# A minibinder against a cupin domain, one mutation at a time

A tryptophan ends the chain of the target, a cupin type-2 domain-containing protein from Chloroflexota, and the N-terminus of a 72-residue minibinder lay against it. All structures here were modelled, and every effect on binding is a computed judgment drawn from the predicted interface, with nothing measured.

Target sequence: MPTMQYVRREQSARARSESDIFIGQVSSQMLNANPQYRVSEVAFSAGGRTKWHTHTFHQVLVITEGRGVVATEDEERHVTPGDVLYIEPGTRHWHGAEPDAAMTHLSLNGEGETSW

Starting binder: VKLFRARPRFDSVENAKIAIRQAILVLRRSDPEMARQFERLLRAVEERGGDPEVFERFEDIYSELMNAYFQI

Co-folded model of the target and the binder:
Amino acid sequence: MPTMQYVRREQSARARSESDIFIGQVSSQMLNANPQYRVSEVAFSAGGRTKWHTHTFHQVLVITEGRGVVATEDEERHVTPGDVLYIEPGTRHWHGAEPDAAMTHLSLNGEGETSW
Amino acid sequence: VKLFRARPRFDSVENAKIAIRQAILVLRRSDPEMARQFERLLRAVEERGGDPEVFERFEDIYSELMNAYFQI
């Protein structure tokens, strides 16, 4: 039966991530339970970021706090709260916080894998 | 080529309890058996939160949850 899932974004609920894909400090909170459409919050400490990577799924990033960068091979975009970015499957990109400021974004991710 | 797998770690018993309660809310309707596992785990953390074995078990189960429902 269809239903609704509820969770509140909360810094105290974030888990630190221990993955080689990250540079610096990164933490995250899972916001729903649906493997076909995954919503999460990702928080980067100042200077924290991902390495270059790709997804097999469609991704939307919604910047909610701080200042950061989302970059593809063709563009480096400095982002602030309210910015929305759609990243097509297969696009090499990275994202994270500015060197002197933290950044938090939502990720809305389809089903698939991330690789680097 | 590496594939992303979530490897979550929590800084405190208090953060773990908050995350467990949120997992219960998220899973209650869609995966009630997993939600019951988290309910039992919450009790264990509340009773024995300083026990490293309980904490490690929580992180293991939460890792499985995140790998089903989270990507970077």

The binder's opening loop and strand ran past target Trp116 and Thr114, then paired with the backbone of target Glu18 and Arg16. Its first helix lay across target Val7, Ala13 and Met30. Its third helix also reached target Met30, and led into a tail that settled among target Phe22, Val42 and Gln59. This design was the first reference, and each round tested a mutation on the best design so far.

## The N-terminal loop and strand

Round 1, Phe4Trp in the binder's opening loop, ranked far lower. The phenylalanine had nestled among target Ser19, Ile21, Phe22 and Thr114, with a backbone hydrogen bond to Thr114. With tryptophan the binder could not be placed reliably, so I can only infer that the indole was too large for that space.

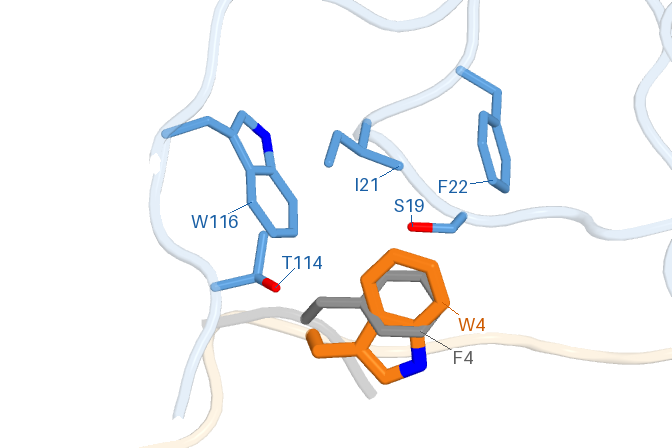
Phe4Trp near target Ile21, Phe22, Thr114 and Trp116, with the old side chain in gray, the new one in orange and target residues in blue. Only one of the repeated predictions is pictured each time, with dashes for its possible hydrogen bonds; only those that persist from model to model count as bonds in the text.

Phe4Ile, in round 2, weakened the modelled interaction. Isoleucine rested against target Trp116 in place of the phenylalanine's partners, and binder Lys2 and Arg7 lost their backbone bonds to target Trp116 and Glu18. Both replacements were hydrophobic, which suggests that the size and shape of the phenyl ring mattered.

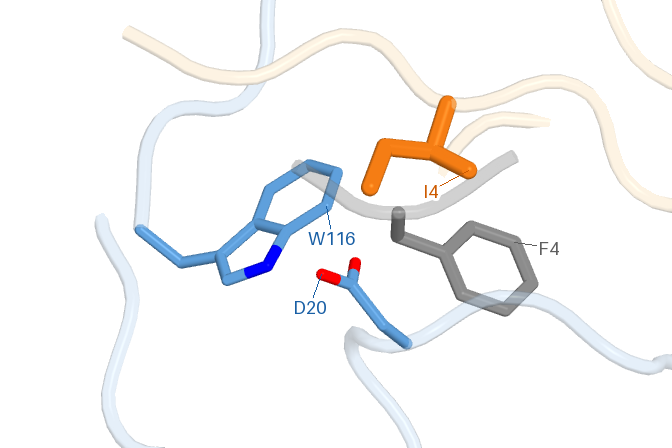
Phe4Ile beside target Asp20 and Trp116, with the old binder laid onto the new pose.

Round 3 put Arg9Ala in the binder's strand, and the design ranked higher. Arginine had formed a salt bridge with target Glu18. Alanine gave that up but kept the backbone bond to target Arg16 and lay against both Arg16 and Glu18, while the backbone of binder Arg5 gained a bond to target Ser19. The strand pairing apparently did not need this salt bridge, though the source of the gain was unclear. Ala9 entered the reference.

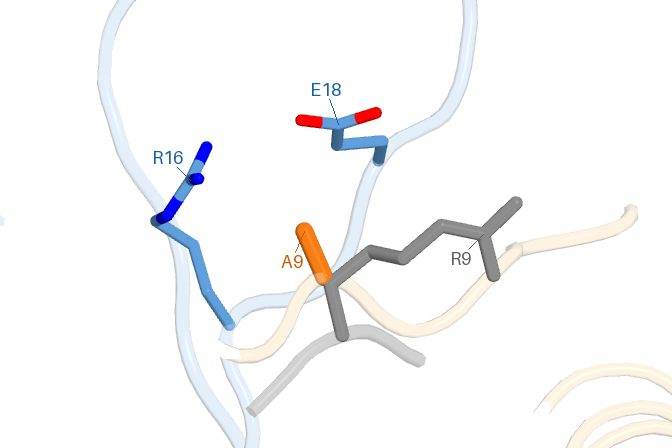
Arg9Ala alongside target Arg16 and Glu18.

## The tail and the third helix

With Ile72Val at the binder's C-terminus, round 4 ranked lower. Isoleucine had touched target Ile21, Phe22, Val42, Thr50 and His95, its backbone bonded to Gln59 and His95. Valine, one carbon shorter, lost Val42 and His95 and kept the rest, so it probably left the pocket underfilled.

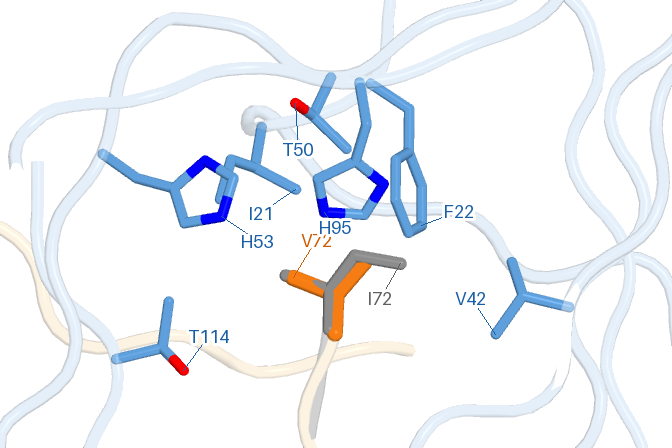
Ile72Val among target Ile21, Phe22, Val42, Thr50 and His95.

Round 5, Tyr69Gln in the binder's third helix, made the predicted interaction much weaker. Tyrosine had covered target Ala33, Asn34 and Pro35, a surface that a flexible amide would be expected to cover less well than a flat ring. No trustworthy pose emerged to show what glutamine did.

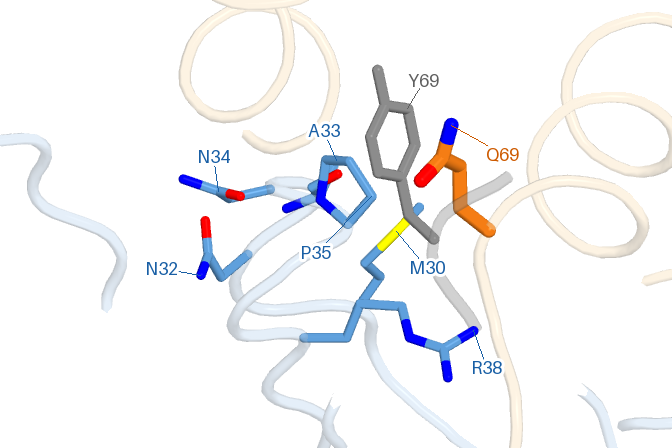
Tyr69Gln near target Met30, Ala33, Asn34 and Pro35.

A turn earlier in that helix, Leu65Lys ranked far lower in round 6. Leucine had leaned on target Met30, whereas lysine found no lasting partner, and the salt bridge from binder Asp11 to target Arg16 disappeared as well. A charged group was presumably a poor neighbor for the nonpolar methionine.

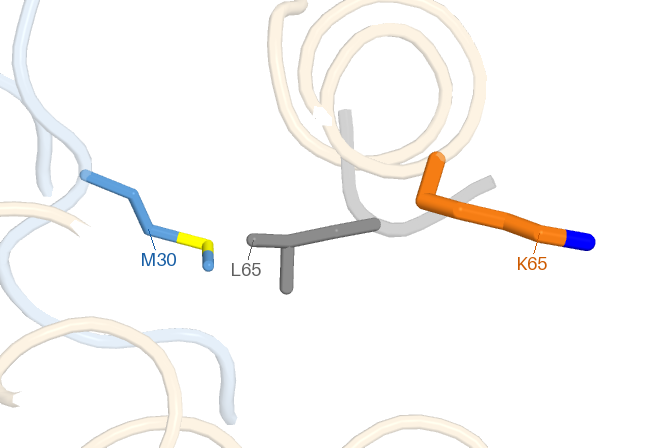
Leu65Lys next to target Met30.

## The opening loop and the helical face

Round 7 introduced Leu3Arg in the binder's loop, and the modelled interaction weakened. Leucine had only grazed target Glu113 through Trp116, and arginine held no stable contact. The cost may have been indirect, since neighboring binder Phe4 lost its packing against target Phe22 and Thr114.

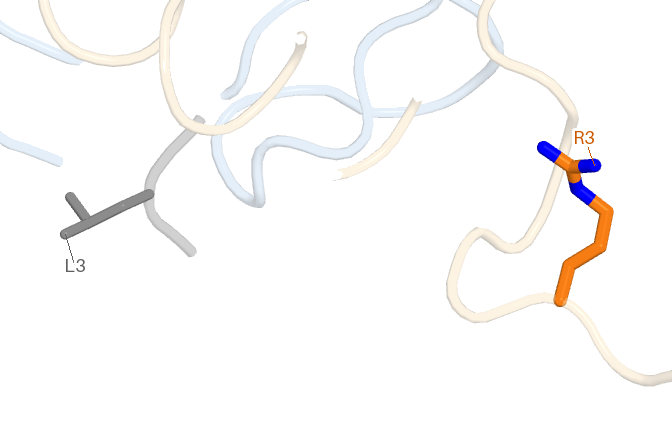
Leu3Arg, with the old binder laid onto the new pose and no target residue close enough to draw.

Gln22Leu, in the binder's first helix, ranked far lower in round 8. Glutamine had sat against target Ala13 and Gln29, and in the starting model it had hydrogen-bonded to target Glu10, Gln29 and the backbone of Arg8. Leucine's side chain cannot make such bonds, which is a plausible cause, but the mutant complex was too uncertain to interpret.

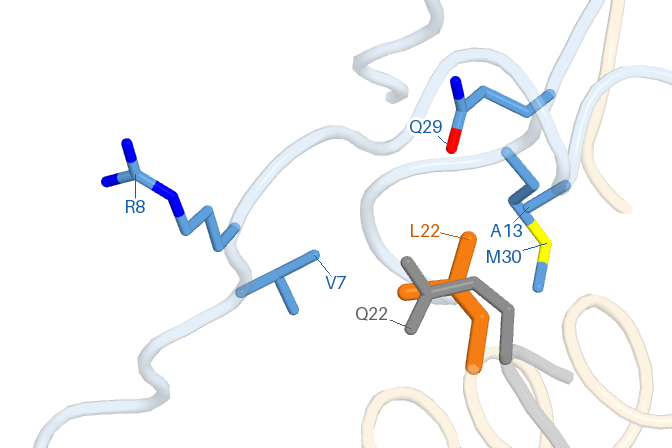
Gln22Leu among target Val7, Arg8, Ala13, Gln29 and Met30.

Round 9 returned to the third helix with Tyr69Ser, which gave a much weaker predicted interaction. Serine merely brushed target Met30 and Arg38, abandoning the tyrosine's patch from Ala33 to Pro35, and binder Ser30 lost its bond to the backbone of target Ala33. Taken with the glutamine result, this suggested that a polar group could not stand in for the ring.

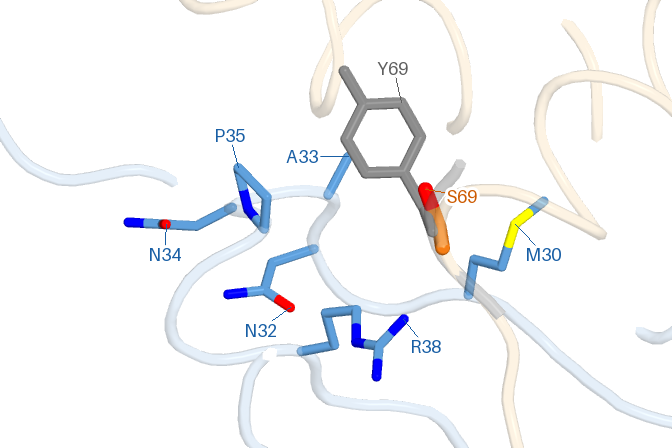
Tyr69Ser near target Met30, Ala33, Pro35 and Arg38.

In round 10, the loop mutation Arg5Ile ranked far below the reference. Arginine's contact had been a bond from its backbone to target Ser19. Isoleucine lay against target Ser17 instead, and binder Lys2 and Phe4 lost their backbone bonds to target Trp116 and Thr114. The branched side chain may have drawn the loop away from the target's C-terminus.

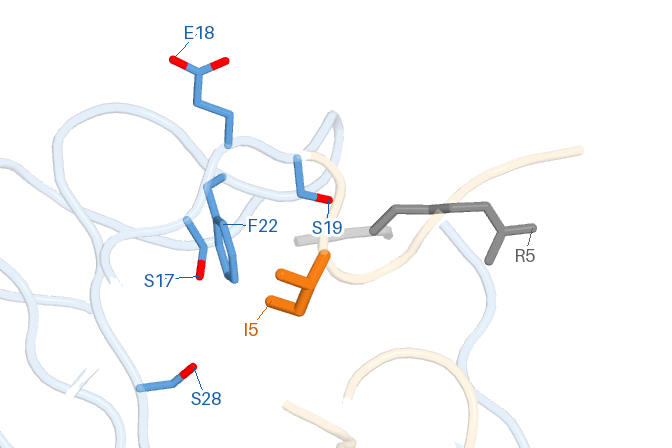
Arg5Ile near target Ser17, Glu18 and Ser19, with the old binder laid onto the new pose.

Tyr62Ala, in the binder's third helix, sharply weakened the modelled interaction in round 11. Tyrosine had spanned target Ala15 and Met30, and alanine held neither. The backbone pairing also shifted register, with binder Arg5 now bonded to target Glu18 and binder Arg7 to target Arg16, while the loop lost its bonds to target Thr114 and Trp116. The ring may therefore have helped to position the strand.

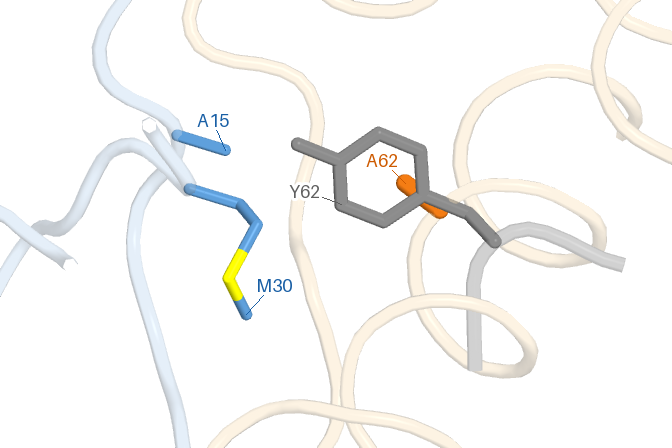
Tyr62Ala with target Ala15 and Met30.

## The strand and its flanking loops

Round 12, Pro8Phe in the binder's strand, strengthened the modelled interaction. Proline had made only glancing contact with target Arg16, whereas phenylalanine lay over target Ala15 and Ser17. Binder Ala19 also met target Ala13, and binder Gln22 bonded to target Gln29. The ring probably added buried surface, and a backbone freed of proline may have suited the strand. Phe8 was carried forward with Ala9.

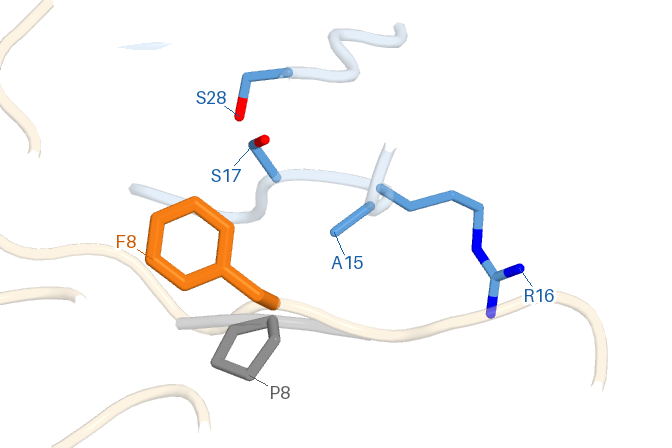
Pro8Phe beside target Ala15, Arg16, Ser17 and Ser28.

Just before the strand, Ala6Pro ranked lower in round 13. Both residues only skimmed target Glu18 and Ser19, so the local contacts explained little. Proline may have constrained the loop, since binder Arg5 lost its backbone bond to target Ser19. Binder Ile72 also slipped off target Val42 and His95.

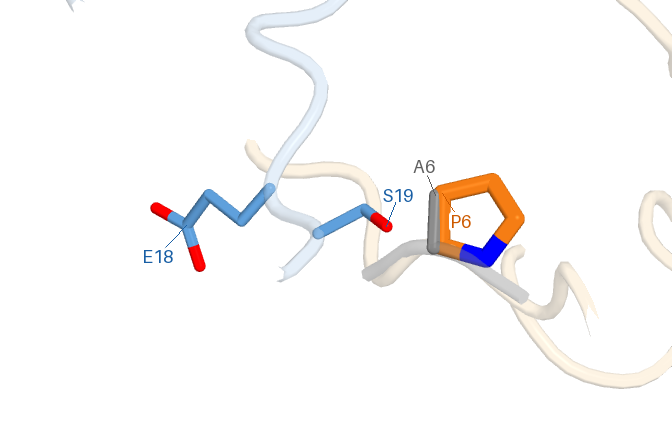
Ala6Pro next to target Glu18 and Ser19.

Round 14 placed Asp11Leu in the loop after the strand, and the predicted interaction got weaker. Aspartate's salt bridge to target Arg16 was gone, and leucine hardly reached target Ser12 and Ala13. The pairing shifted much as it had with Tyr62Ala, suggesting that this charge pair helped to hold the register.

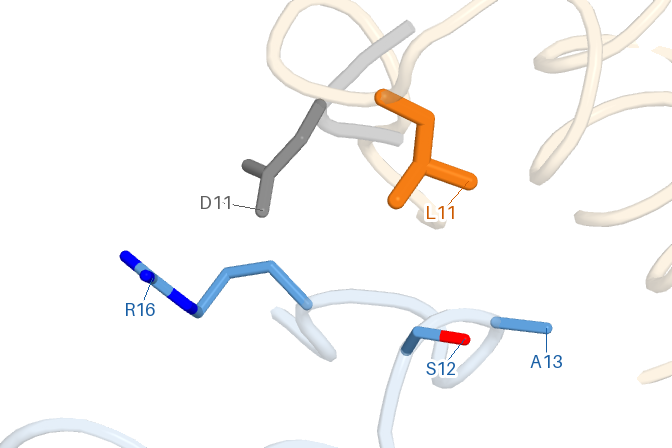
Asp11Leu near target Ser12, Ala13 and Arg16.

Lys2Asn, near the binder's N-terminus, left the ranking essentially unchanged in round 15. Asparagine lay against target Trp116 and bonded to it through the backbone just as lysine had, so the charge seemed dispensable. The reference kept Lys2.

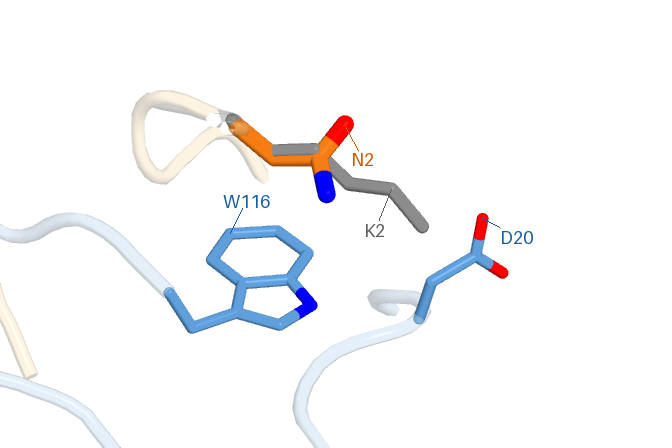
Lys2Asn with target Asp20 and Trp116.

Back in the strand, Phe8Thr ranked lower in round 16. Threonine traded the ring's packing on target Ala15 and Ser17 for faint contact with Ala15 and Arg16. Threonine is normally comfortable in strands, so phenylalanine's advantage probably involved the ring itself and went beyond the removal of proline.

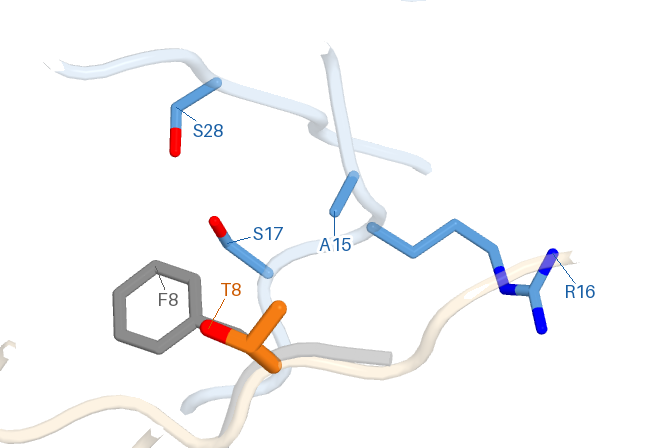
Phe8Thr beside target Ala15, Arg16, Ser17 and Ser28.

## Along the target's short helix and adjoining strand

Round 17, Ile18Ala in the binder's first helix, ranked higher. Isoleucine had touched target Ala13, while alanine sat against both Ser12 and Ala13. Binder Val26 regained target Ala33, although binder Asn15 stopped packing against target Ser12. The smaller side chain may have let the two helices fit more closely. Ala18 joined the reference.

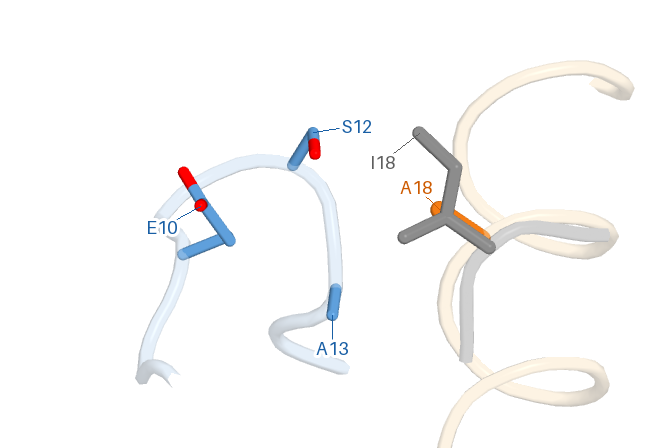
Ile18Ala near target Glu10, Ser12 and Ala13.

With Ala6Leu in the binder's loop, round 18 gave a weaker modelled interaction. Alanine had scarcely met target Glu18 and Ser19, and leucine reached target Phe22. Binder Phe4, however, lost both Phe22 and its backbone bond to target Thr114, as though the two side chains competed for one surface.

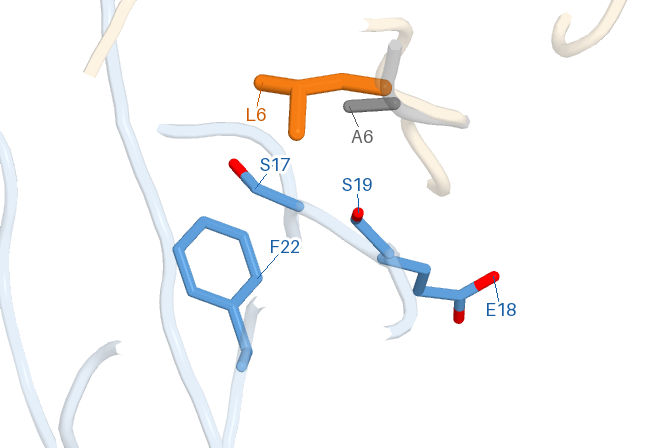
Ala6Leu among target Ser17, Glu18, Ser19 and Phe22.

Round 19, Ala9Arg, restored the strand's original residue and ranked about level with the reference. Arginine kept the backbone bond to target Arg16 and added packing against it, but did not recover its salt bridge to target Glu18, and binder Arg7 lost its own bridge there. Alanine's earlier advantage therefore seemed to depend on the surrounding sequence. Ala9 stayed.

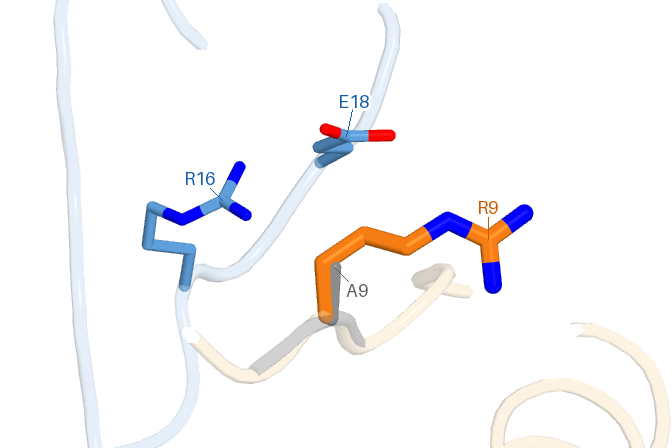
Ala9Arg alongside target Arg16 and Glu18.

## The whole interface

The best design was Pro8Phe+Arg9Ala+Ile18Ala, which ranked far higher than the start and had a confidently predicted interface.

Final binder: VKLFRARFAFDSVENAKAAIRQAILVLRRSDPEMARQFERLLRAVEERGGDPEVFERFEDIYSELMNAYFQI

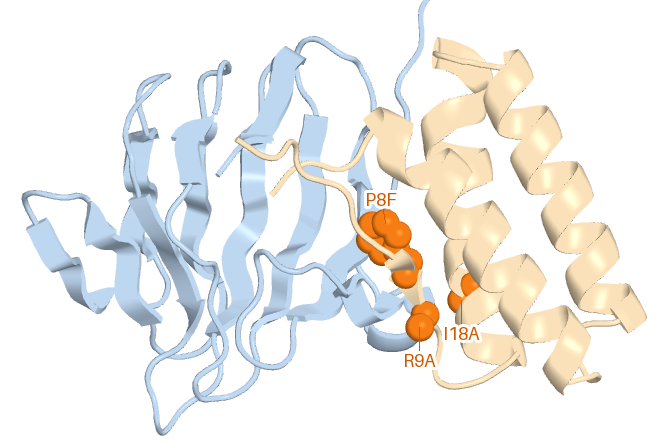
The final complex, with the target in pale blue, the binder in pale orange and the side chains changed by Pro8Phe+Arg9Ala+Ile18Ala as orange spheres.

The predictions favored a binder whose backbone paired with target Arg16 and Glu18 along the strand, and with target Thr114 and Trp116 along the loop. On that segment of the binder they preferred phenylalanine at position 4 against target Ile21 and Phe22, phenylalanine at 8 over target Ala15 and Ser17, and aspartate at 11 opposite target Arg16. Binder positions 2 and 9, which bonded through the backbone, were more forgiving.

Elsewhere in the binder, they favored a small residue at 18 facing the target's short helix, a polar glutamine at 22, tyrosine rings at 62 and 69 with a nonpolar leucine at 65 around target Met30 and Ala33, and the full length of isoleucine at 72 in the pocket. They argued against stripping those rings, putting lysine beside target Met30, or making loop mutations that won a new contact while dislodging binder Phe4 or the backbone bonds around it.